Antibody variants against a clostridial sporulation protein

The target is a sporulation protein from Clostridia: MSVSERFMTAMELPGDLSCKAPIITITGPSQVQIENYKSILSYTSEKLIVVTCQGRVILQGKNLEIFHYTTWEMEIKGQILSVMLERV

The starting antibody Fv, numbered sequentially along each chain, is: VH: QVQLVQSGAEVKKPGSSVKVSCKASGGTNKIDVDSWVRQAPGQGLEYLGYIIPGFGHTNYNEKFKGRVTITADKSTSTAYMELSSLRSEDTAVYYCARNIMPEYPGEKPENVWGQGTMVTVSS VL: DVVMTQSPLSLPVTLGQPASISCRSSQSLVRRSGNNHLNWFQQRPGQSPRRLIYKGSDRASGVPDRFSGSGSGTDFTLKISRVEAEDVGVYYCMQDFQRNHTFGQGTKLEIK

Computed backbone of the complex, before any changes:
Amino acid sequence: MSVSERFMTAMELPGDLSCKAPIITITGPSQVQIENYKSILSYTSEKLIVVTCQGRVILQGKNLEIFHYTTWEMEIKGQILSVMLERV
Amino acid sequence: QVQLVQSGAEVKKPGSSVKVSCKASGGTNKIDVDSWVRQAPGQGLEYLGYIIPGFGHTNYNEKFKGRVTITADKSTSTAYMELSSLRSEDTAVYYCARNIMPEYPGEKPENVWGQGTMVTVSS
Amino acid sequence: DVVMTQSPLSLPVTLGQPASISCRSSQSLVRRSGNNHLNWFQQRPGQSPRRLIYKGSDRASGVPDRFSGSGSGTDFTLKISRVEAEDVGVYYCMQDFQRNHTFGQGTKLEIK
Repeated sequence: MSVSERFMTAMELPGDLSCKAPIITITGPSQVQIENYKSILSYTSEKLIVVTCQGRVILQGKNLEIFHYTTWEMEIKGQILSVMLERV
Repeated sequence: QVQLVQSGAEVKKPGSSVKVSCKASGGTNKIDVDSWVRQAPGQGLEYLGYIIPGFGHTNYNEKFKGRVTITADKSTSTAYMELSSLRSEDTAVYYCARNIMPEYPGEKPENVWGQGTMVTVSS
Repeated sequence: DVVMTQSPLSLPVTLGQPASISCRSSQSLVRRSGNNHLNWFQQRPGQSPRRLIYKGSDRASGVPDRFSGSGSGTDFTLKISRVEAEDVGVYYCMQDFQRNHTFGQGTKLEIK
């Protein structure tokens, strides 16, 4: 977070001007939902890397597929082997 | 400011295909999704599908599965929607729409629409 | 597919008065996070649609604060606190909860 962003937060700017934490929901070994992401960095059937304001979310697995995708949420299906949070 | 410019109106015969282009101007690389929607004259909006540019990942409305193909060329910021085996009921205005992800914290996402492309299917 | 049902389909309104449009979905649009996957679009005569509301209640960029969205789950409402002449057009709700996104039938707002 830049110095100017910290100042804007300290000045009580609207909530849309702040970093929203990613929300990750893991449903059994087969499904992950990610909300509050910024972009997809990498996507293969074995690995998905998603950029958030707090760092990267790295999914590893087999037959990974983005089943549903909107600006606000993605839903990934497949055999989920790991979910790692890589902090900035 | 990003603008989406679609290809011009087309008149097509039943059984043929149409390919509509949608090009971004304004020079942004932050396009998240390219979605396609149509509107028959005097009717409501109907979703066709989307593509995630750069990855080629697509999703289609099941009603049009097998007839619709959406592609993208990220290097030219252009998306394409092709509808095959045209019927008279495919006469509609076809829109592309893109969501533009915020670059900086606190910015709101933008939803930008092309001007629409009239496709008329008649014998 | 999720069926989206709007009411009313035609809405004549006096300038300066409030307007309210209802949208009901055939299944819940809320995720465990509490986010509602419901959008409102406006289409002015002769123009392309534009998004007014996303996530049930969040205003899109450049949308005046006289537009507000509310509701959760299966019942959603778009309100215009004071209708202006530029608000004439057709309003659509749309769900992006499932892969196959669907729209309501539309509500035509007209000035009496």

All structures here are computed, so every binding effect is a prediction rather than a measurement.

Does the heavy-chain Phe55→Asp variant hold the target more tightly? Seemingly not; its predicted grip loosens, and the starting design remains the parent. In CDR-H2, Phe55 lies against target Ile40, Ser42 and Tyr43, of which aspartate keeps only Tyr43. Heavy-chain Asp32 and Tyr50 also lose their hydrogen bonds to target Tyr69. A small, charged side chain probably cannot replace the ring's broad nonpolar surface.

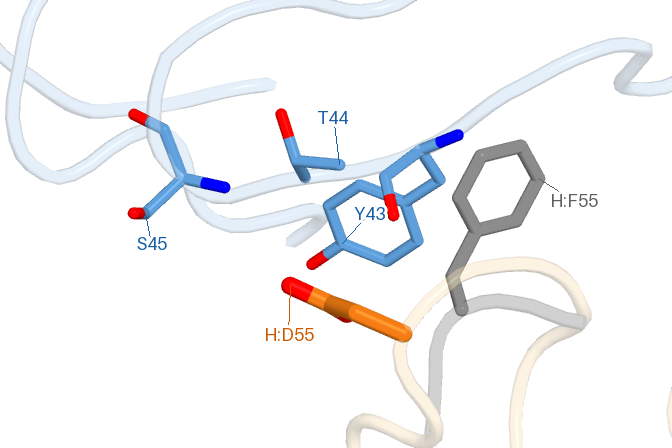
Heavy-chain Phe55→Asp, with the old side chain gray, the new one orange, and target Tyr43, Thr44 and Ser45 blue. Only one of the repeated predictions is pictured each time, with dashes for its possible hydrogen bonds; only those that persist from model to model count as bonds in the text.

Do heavy-chain Thr58→Pro, Asn99→Asp, Pro105→Ala and Gly106→Asp cost us any binding? No cost is predicted; binding holds, and the parent stays. Position 58 has no stable target contact, and positions 105 and 106 only graze the target before and after. Asp99 still touches target Thr71 but loses the hydrogen bond. The pose shifts, and heavy-chain Met101 gains target Tyr37 while heavy-chain Asp32 leaves target Tyr69, so gains may offset losses.

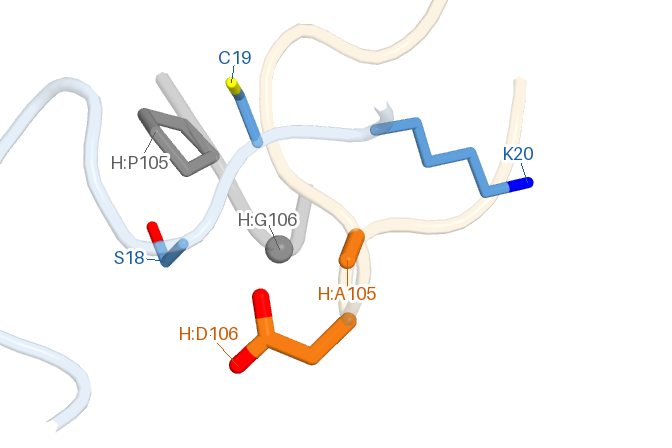
Heavy-chain Pro105→Ala and Gly106→Asp beside target Ser18, Cys19 and Lys20.

Suppose heavy-chain Val33→Ala and light-chain Ser33→Pro were introduced. What would happen to binding? It is predicted to improve, and this variant becomes the parent. Alanine rests against target Tyr69 as valine did. In CDR-L1, proline gives up serine's contacts with target Ile23 and Glu35, but neighboring light-chain Arg32 takes over, touching Ile23 and forming a salt bridge with Glu35. That charge pair may explain the gain, though neither mutation is tested alone.

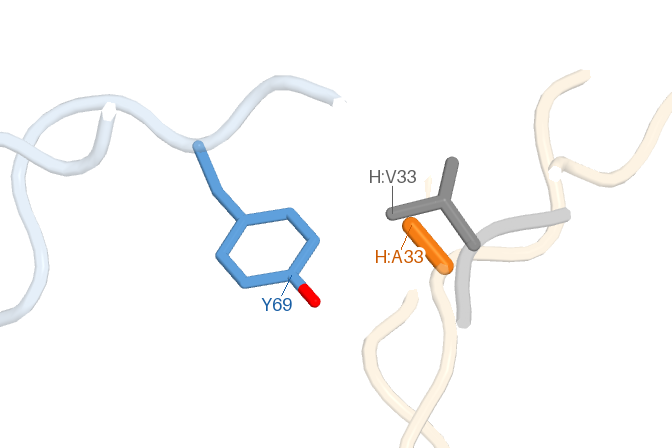
Heavy-chain Val33→Ala beside target Tyr69.

Does a variant with heavy-chain Ala33→Ile, Tyr50→Gln and Pro105→Ile plus light-chain His101→Ser hold on more tightly? Seemingly not; its modeled grip stays similar, and the parent is kept. In a shifted pose, Gln50 preserves tyrosine's packing and hydrogen bond at target Tyr69, Ile33 adds target Thr70, and position 105 moves from target Leu17 to Cys19. Ser101 drops the hydrogen bond to target His68, a loss that appears tolerable in this combination.

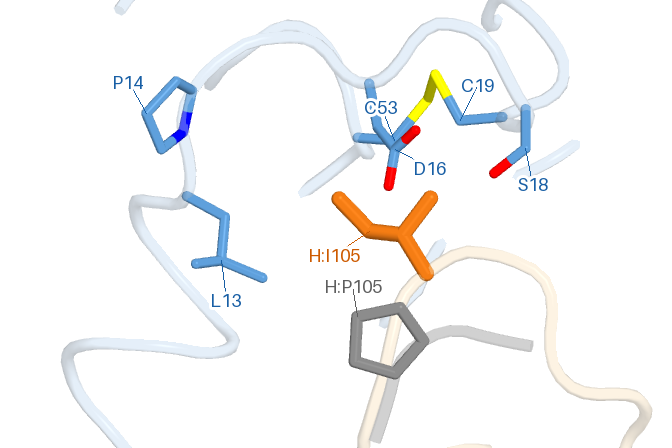
Heavy-chain Pro105→Ile near target Asp16, Ser18, Cys19 and Cys53.

Does light-chain Arg32→Leu cost us anything? Yes, predicted binding falls, and arginine stays. Leucine touches target Thr25, Gln33 and Glu35, but loses the contact with target Ile23 and cannot form the salt bridge to Glu35. Light-chain His101 also loses its bond to target His68. Nonpolar packing seems a poor substitute for a positive charge beside this glutamate.

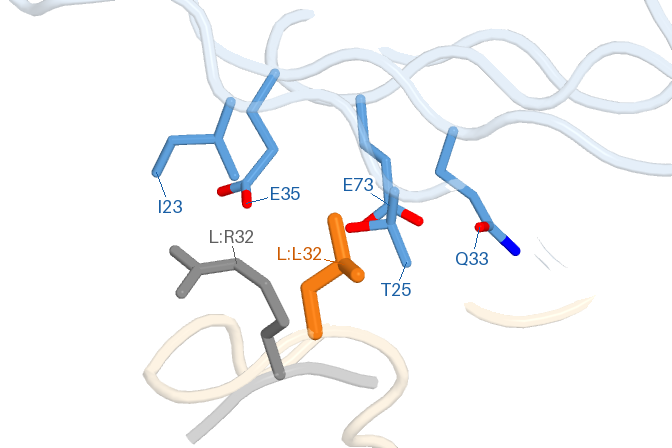
Light-chain Arg32→Leu among target Ile23, Thr25, Gln33 and Glu35.

Suppose we made heavy-chain Pro105→Arg, Gly106→Glu and Lys108→Thr with light-chain Arg99→Lys. How would binding respond? Little change is expected, so the parent stands. The three CDR-H3 positions largely disengage from target Asp16 and Leu17. Lys99 stays against target Phe67 but lacks arginine's hydrogen bond there, its contact with target His68 and its salt bridge to target Glu65. The contacts do not explain why these losses cost so little.

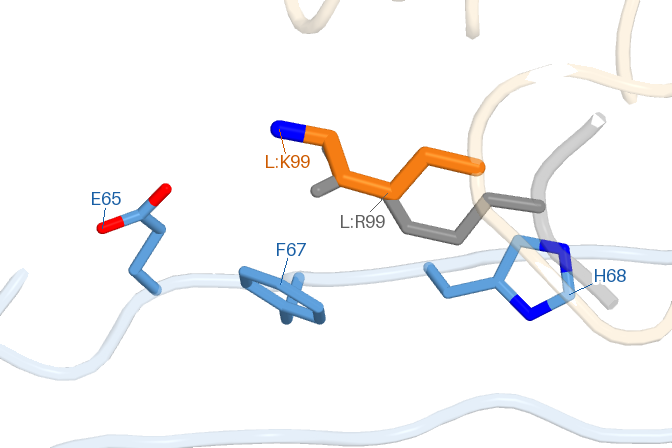
Light-chain Arg99→Lys beside target Glu65, Phe67 and His68.

Does combining heavy-chain Phe55→Glu with light-chain Arg31→Leu tighten the hold? Seemingly not; the predicted grip loosens greatly, and neither mutation is kept. In the parent, Phe55 covers target Ile40, Ser42 and Tyr43, while Arg31 forms a salt bridge with target Glu73. The variant cannot be placed reliably on the target, so its contacts are unknown. Removing an aromatic contact and a charge pair together plausibly undermines the hold of both chains.

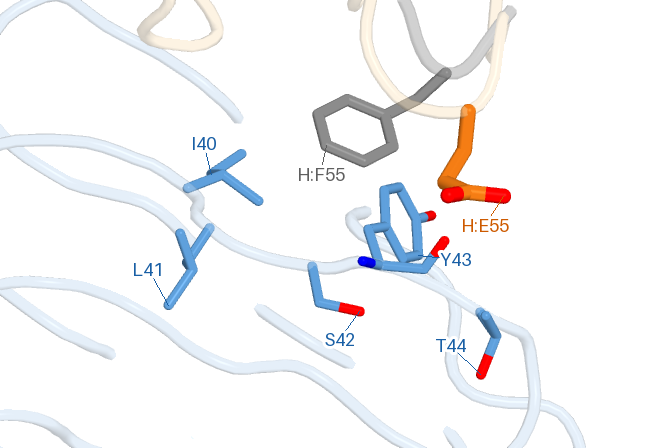
Heavy-chain Phe55→Glu with target Ile40, Leu41, Ser42 and Tyr43.

Is there a cost to heavy-chain Phe55→Lys with light-chain His101→Lys? Yes, computed binding drops, and the parent is unchanged. The pose shifts, and Lys55 leaves target Ile40 and Ser42 to hydrogen-bond with target Ser45 and the Leu64 backbone. Lys101 loses histidine's bond to target His68. The new polar contacts apparently fail to repay these losses, although either mutation could be responsible.

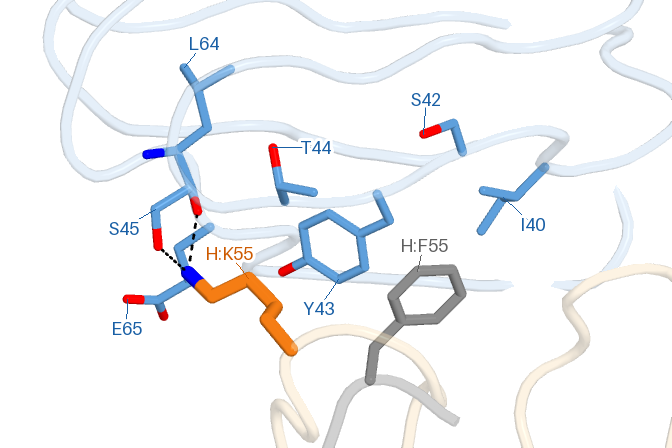
Heavy-chain Phe55→Lys among target Ile40, Tyr43, Ser45 and Leu64.

What would happen if heavy-chain Tyr50→Leu and light-chain Arg31→Tyr were introduced? Binding is expected to weaken, so the variant is set aside. Leu50 only brushes target Tyr69 and has no polar group to bond with its backbone. Tyr31 still touches target Gln33 but, being uncharged, forfeits the salt bridge to target Glu73. Either lost polar interaction could matter.

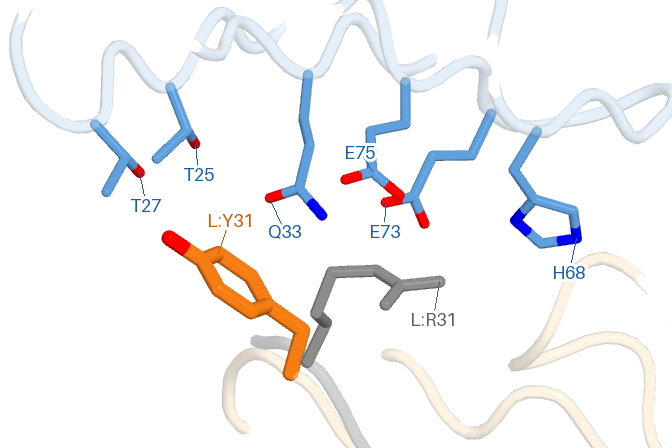
Light-chain Arg31→Tyr near target Gln33, His68, Glu73 and Glu75.

Does the variant with heavy-chain Lys108→Gly and light-chain Asp96→Lys hold on more tightly? Seemingly not; its modeled grip loosens, and the parent stays. Lys108 only skims target Asp16, so glycine removes little direct contact. In CDR-L3, Lys96 keeps the contacts with target His68 and Thr70 but loses target Trp72. Reversing the charge there may be unfavorable, though glycine could also make CDR-H3 too flexible.

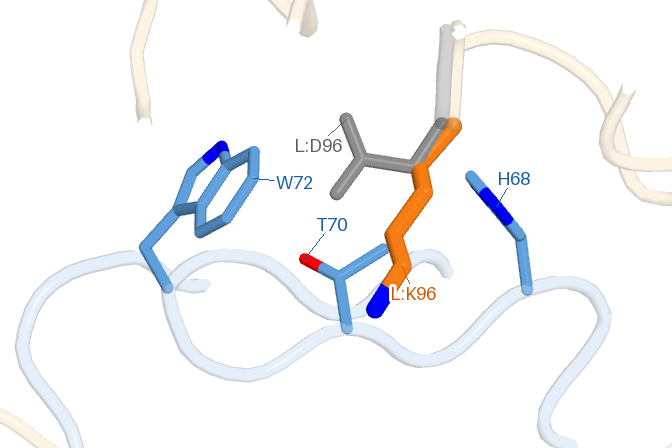
Light-chain Asp96→Lys beside target His68, Thr70 and Trp72.

Does heavy-chain Ile31→Ser cost us any binding? No, it gains predicted binding, and the variant becomes the parent. Isoleucine at this CDR-H1 position makes no lasting target contact. Serine sits against target Ser39, hydrogen-bonds to the backbone of target Ile40, and uses its own backbone to bond with target Tyr69. A small polar residue probably lets the loop settle against this strand, outweighing contacts lost by heavy-chain Ile52 and Asn99.

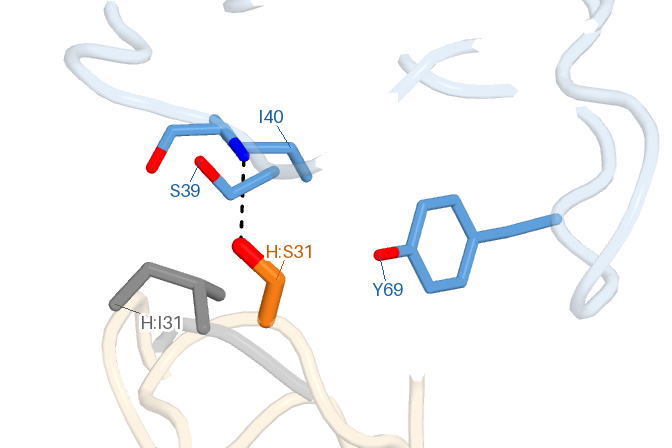
Heavy-chain Ile31→Ser beside target Ser39, Ile40 and Tyr69.

Suppose heavy-chain Met101→Arg were introduced. What would binding do? It is predicted to change little, and methionine stays. Arginine keeps methionine's packing against target Tyr37 and Thr71 and adds hydrogen bonds to target Tyr37, Lys38, Tyr69 and Thr71. The cost of stripping water from a charged group may cancel what those bonds provide.

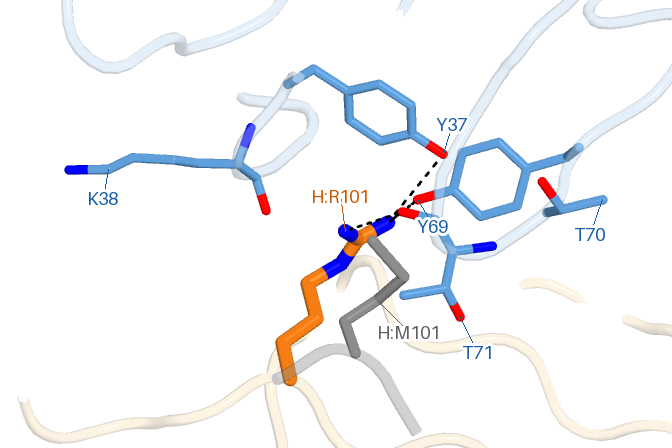
Heavy-chain Met101→Arg among target Tyr37, Lys38, Tyr69 and Thr71.

Does a variant with heavy-chain Lys30→Ile, His57→Ala and Pro105→Asp plus light-chain His37→Ile grip more tightly? Seemingly yes; predicted binding improves, and all four mutations pass into the parent. Asp105 forms a salt bridge with target Lys38 and lies against target Ser18 and Cys19, where proline touched Leu17 and Ser18. Ile37 trades a hydrogen bond to target Glu73 for packing against target Trp72. Ile30 and Ala57 give up hydrogen bonds, while heavy-chain Ile52 gains target Ile40 and Ile66. The new charge pair and nonpolar packing may drive the gain, but no single mutation can be credited.

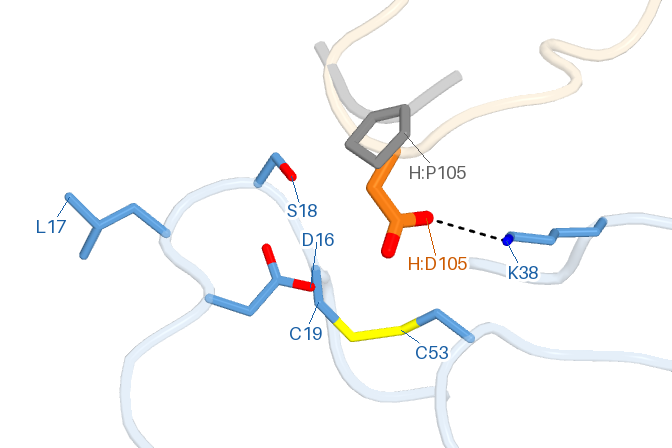
Heavy-chain Pro105→Asp near target Leu17, Ser18, Cys19 and Lys38.

Do light-chain Arg32→Trp and Ile37→Val cost us anything? Yes, modeled binding declines, and both are discarded. Tryptophan scarcely reaches target Thr25 and Glu35, where arginine makes a hydrogen bond and a salt bridge respectively. The shorter valine loses target Trp72. The result fits the earlier loss with leucine at position 32, though valine may contribute.

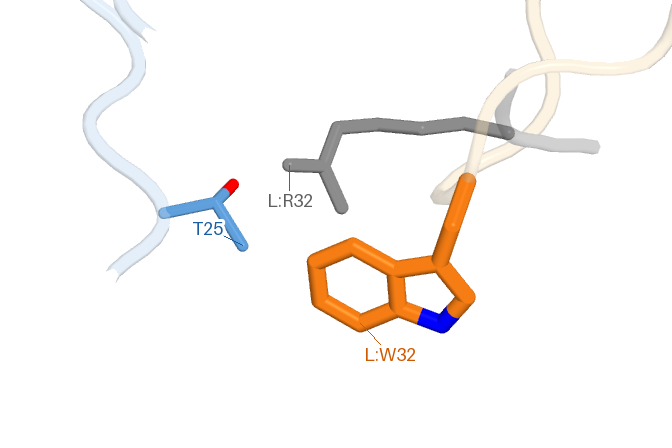
Light-chain Arg32→Trp beside target Thr25.

Suppose the heavy chain received Ser31→Asn, Ile52→Met, Phe55→Ser and Gly106→Tyr. What would happen to binding? It is predicted to weaken sharply, and the parent is retained. Asn31 loses the bond to the backbone of target Ile40, and Ser55 keeps only Tyr43 of the target stretch from Ile40 to Tyr43. Met52 preserves isoleucine's contacts, and Tyr106 gains target Leu17. Earlier single mutations make positions 31 and 55 the likeliest causes, but this variant cannot separate them from the others.

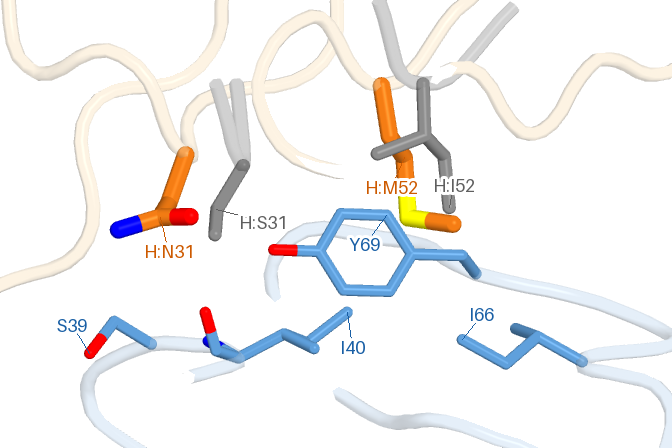
Heavy-chain Ser31→Asn and Ile52→Met with target Ser39, Ile40, Ile66 and Tyr69.

The best design overall carries heavy-chain Lys30→Ile, Ile31→Ser, Val33→Ala, His57→Ala and Pro105→Asp, with light-chain Ser33→Pro and His37→Ile. It is predicted to bind far better than the starting design, through a confidently modeled interface.

Its sequence is: VH: QVQLVQSGAEVKKPGSSVKVSCKASGGTNISDADSWVRQAPGQGLEYLGYIIPGFGATNYNEKFKGRVTITADKSTSTAYMELSSLRSEDTAVYYCARNIMPEYDGEKPENVWGQGTMVTVSS VL: DVVMTQSPLSLPVTLGQPASISCRSSQSLVRRPGNNILNWFQQRPGQSPRRLIYKGSDRASGVPDRFSGSGSGTDFTLKISRVEAEDVGVYYCMQDFQRNHTFGQGTKLEIK

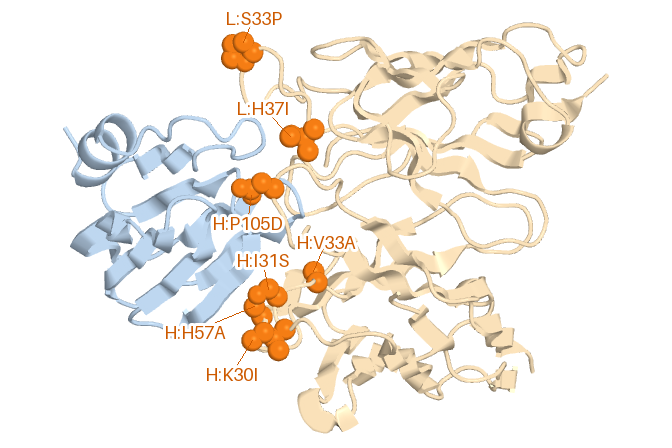
The whole final complex, with the target pale blue, the binder pale orange, and side chains that differ from the start as orange spheres.

For this target, the predictions most clearly favor an aromatic ring at heavy-chain position 55 over target Ile40 to Tyr43, a small hydrogen-bonding residue at heavy-chain position 31 beside the target Ile40 backbone, and arginine at light-chain position 32 facing target Glu35.

With less certainty, because the mutations come in groups, they favor light-chain Arg31 opposite target Glu73, heavy-chain Asp105 opposite target Lys38, and light-chain Ile37 and Asp96 around target Trp72. Heavy-chain position 50 appears to need a side chain that can bond to the target Tyr69 backbone, such as tyrosine or glutamine. The predictions disfavor charged or small polar replacements for heavy-chain Phe55 and uncharged replacements for light-chain Arg31 and Arg32, and they do not automatically reward extra hydrogen bonds.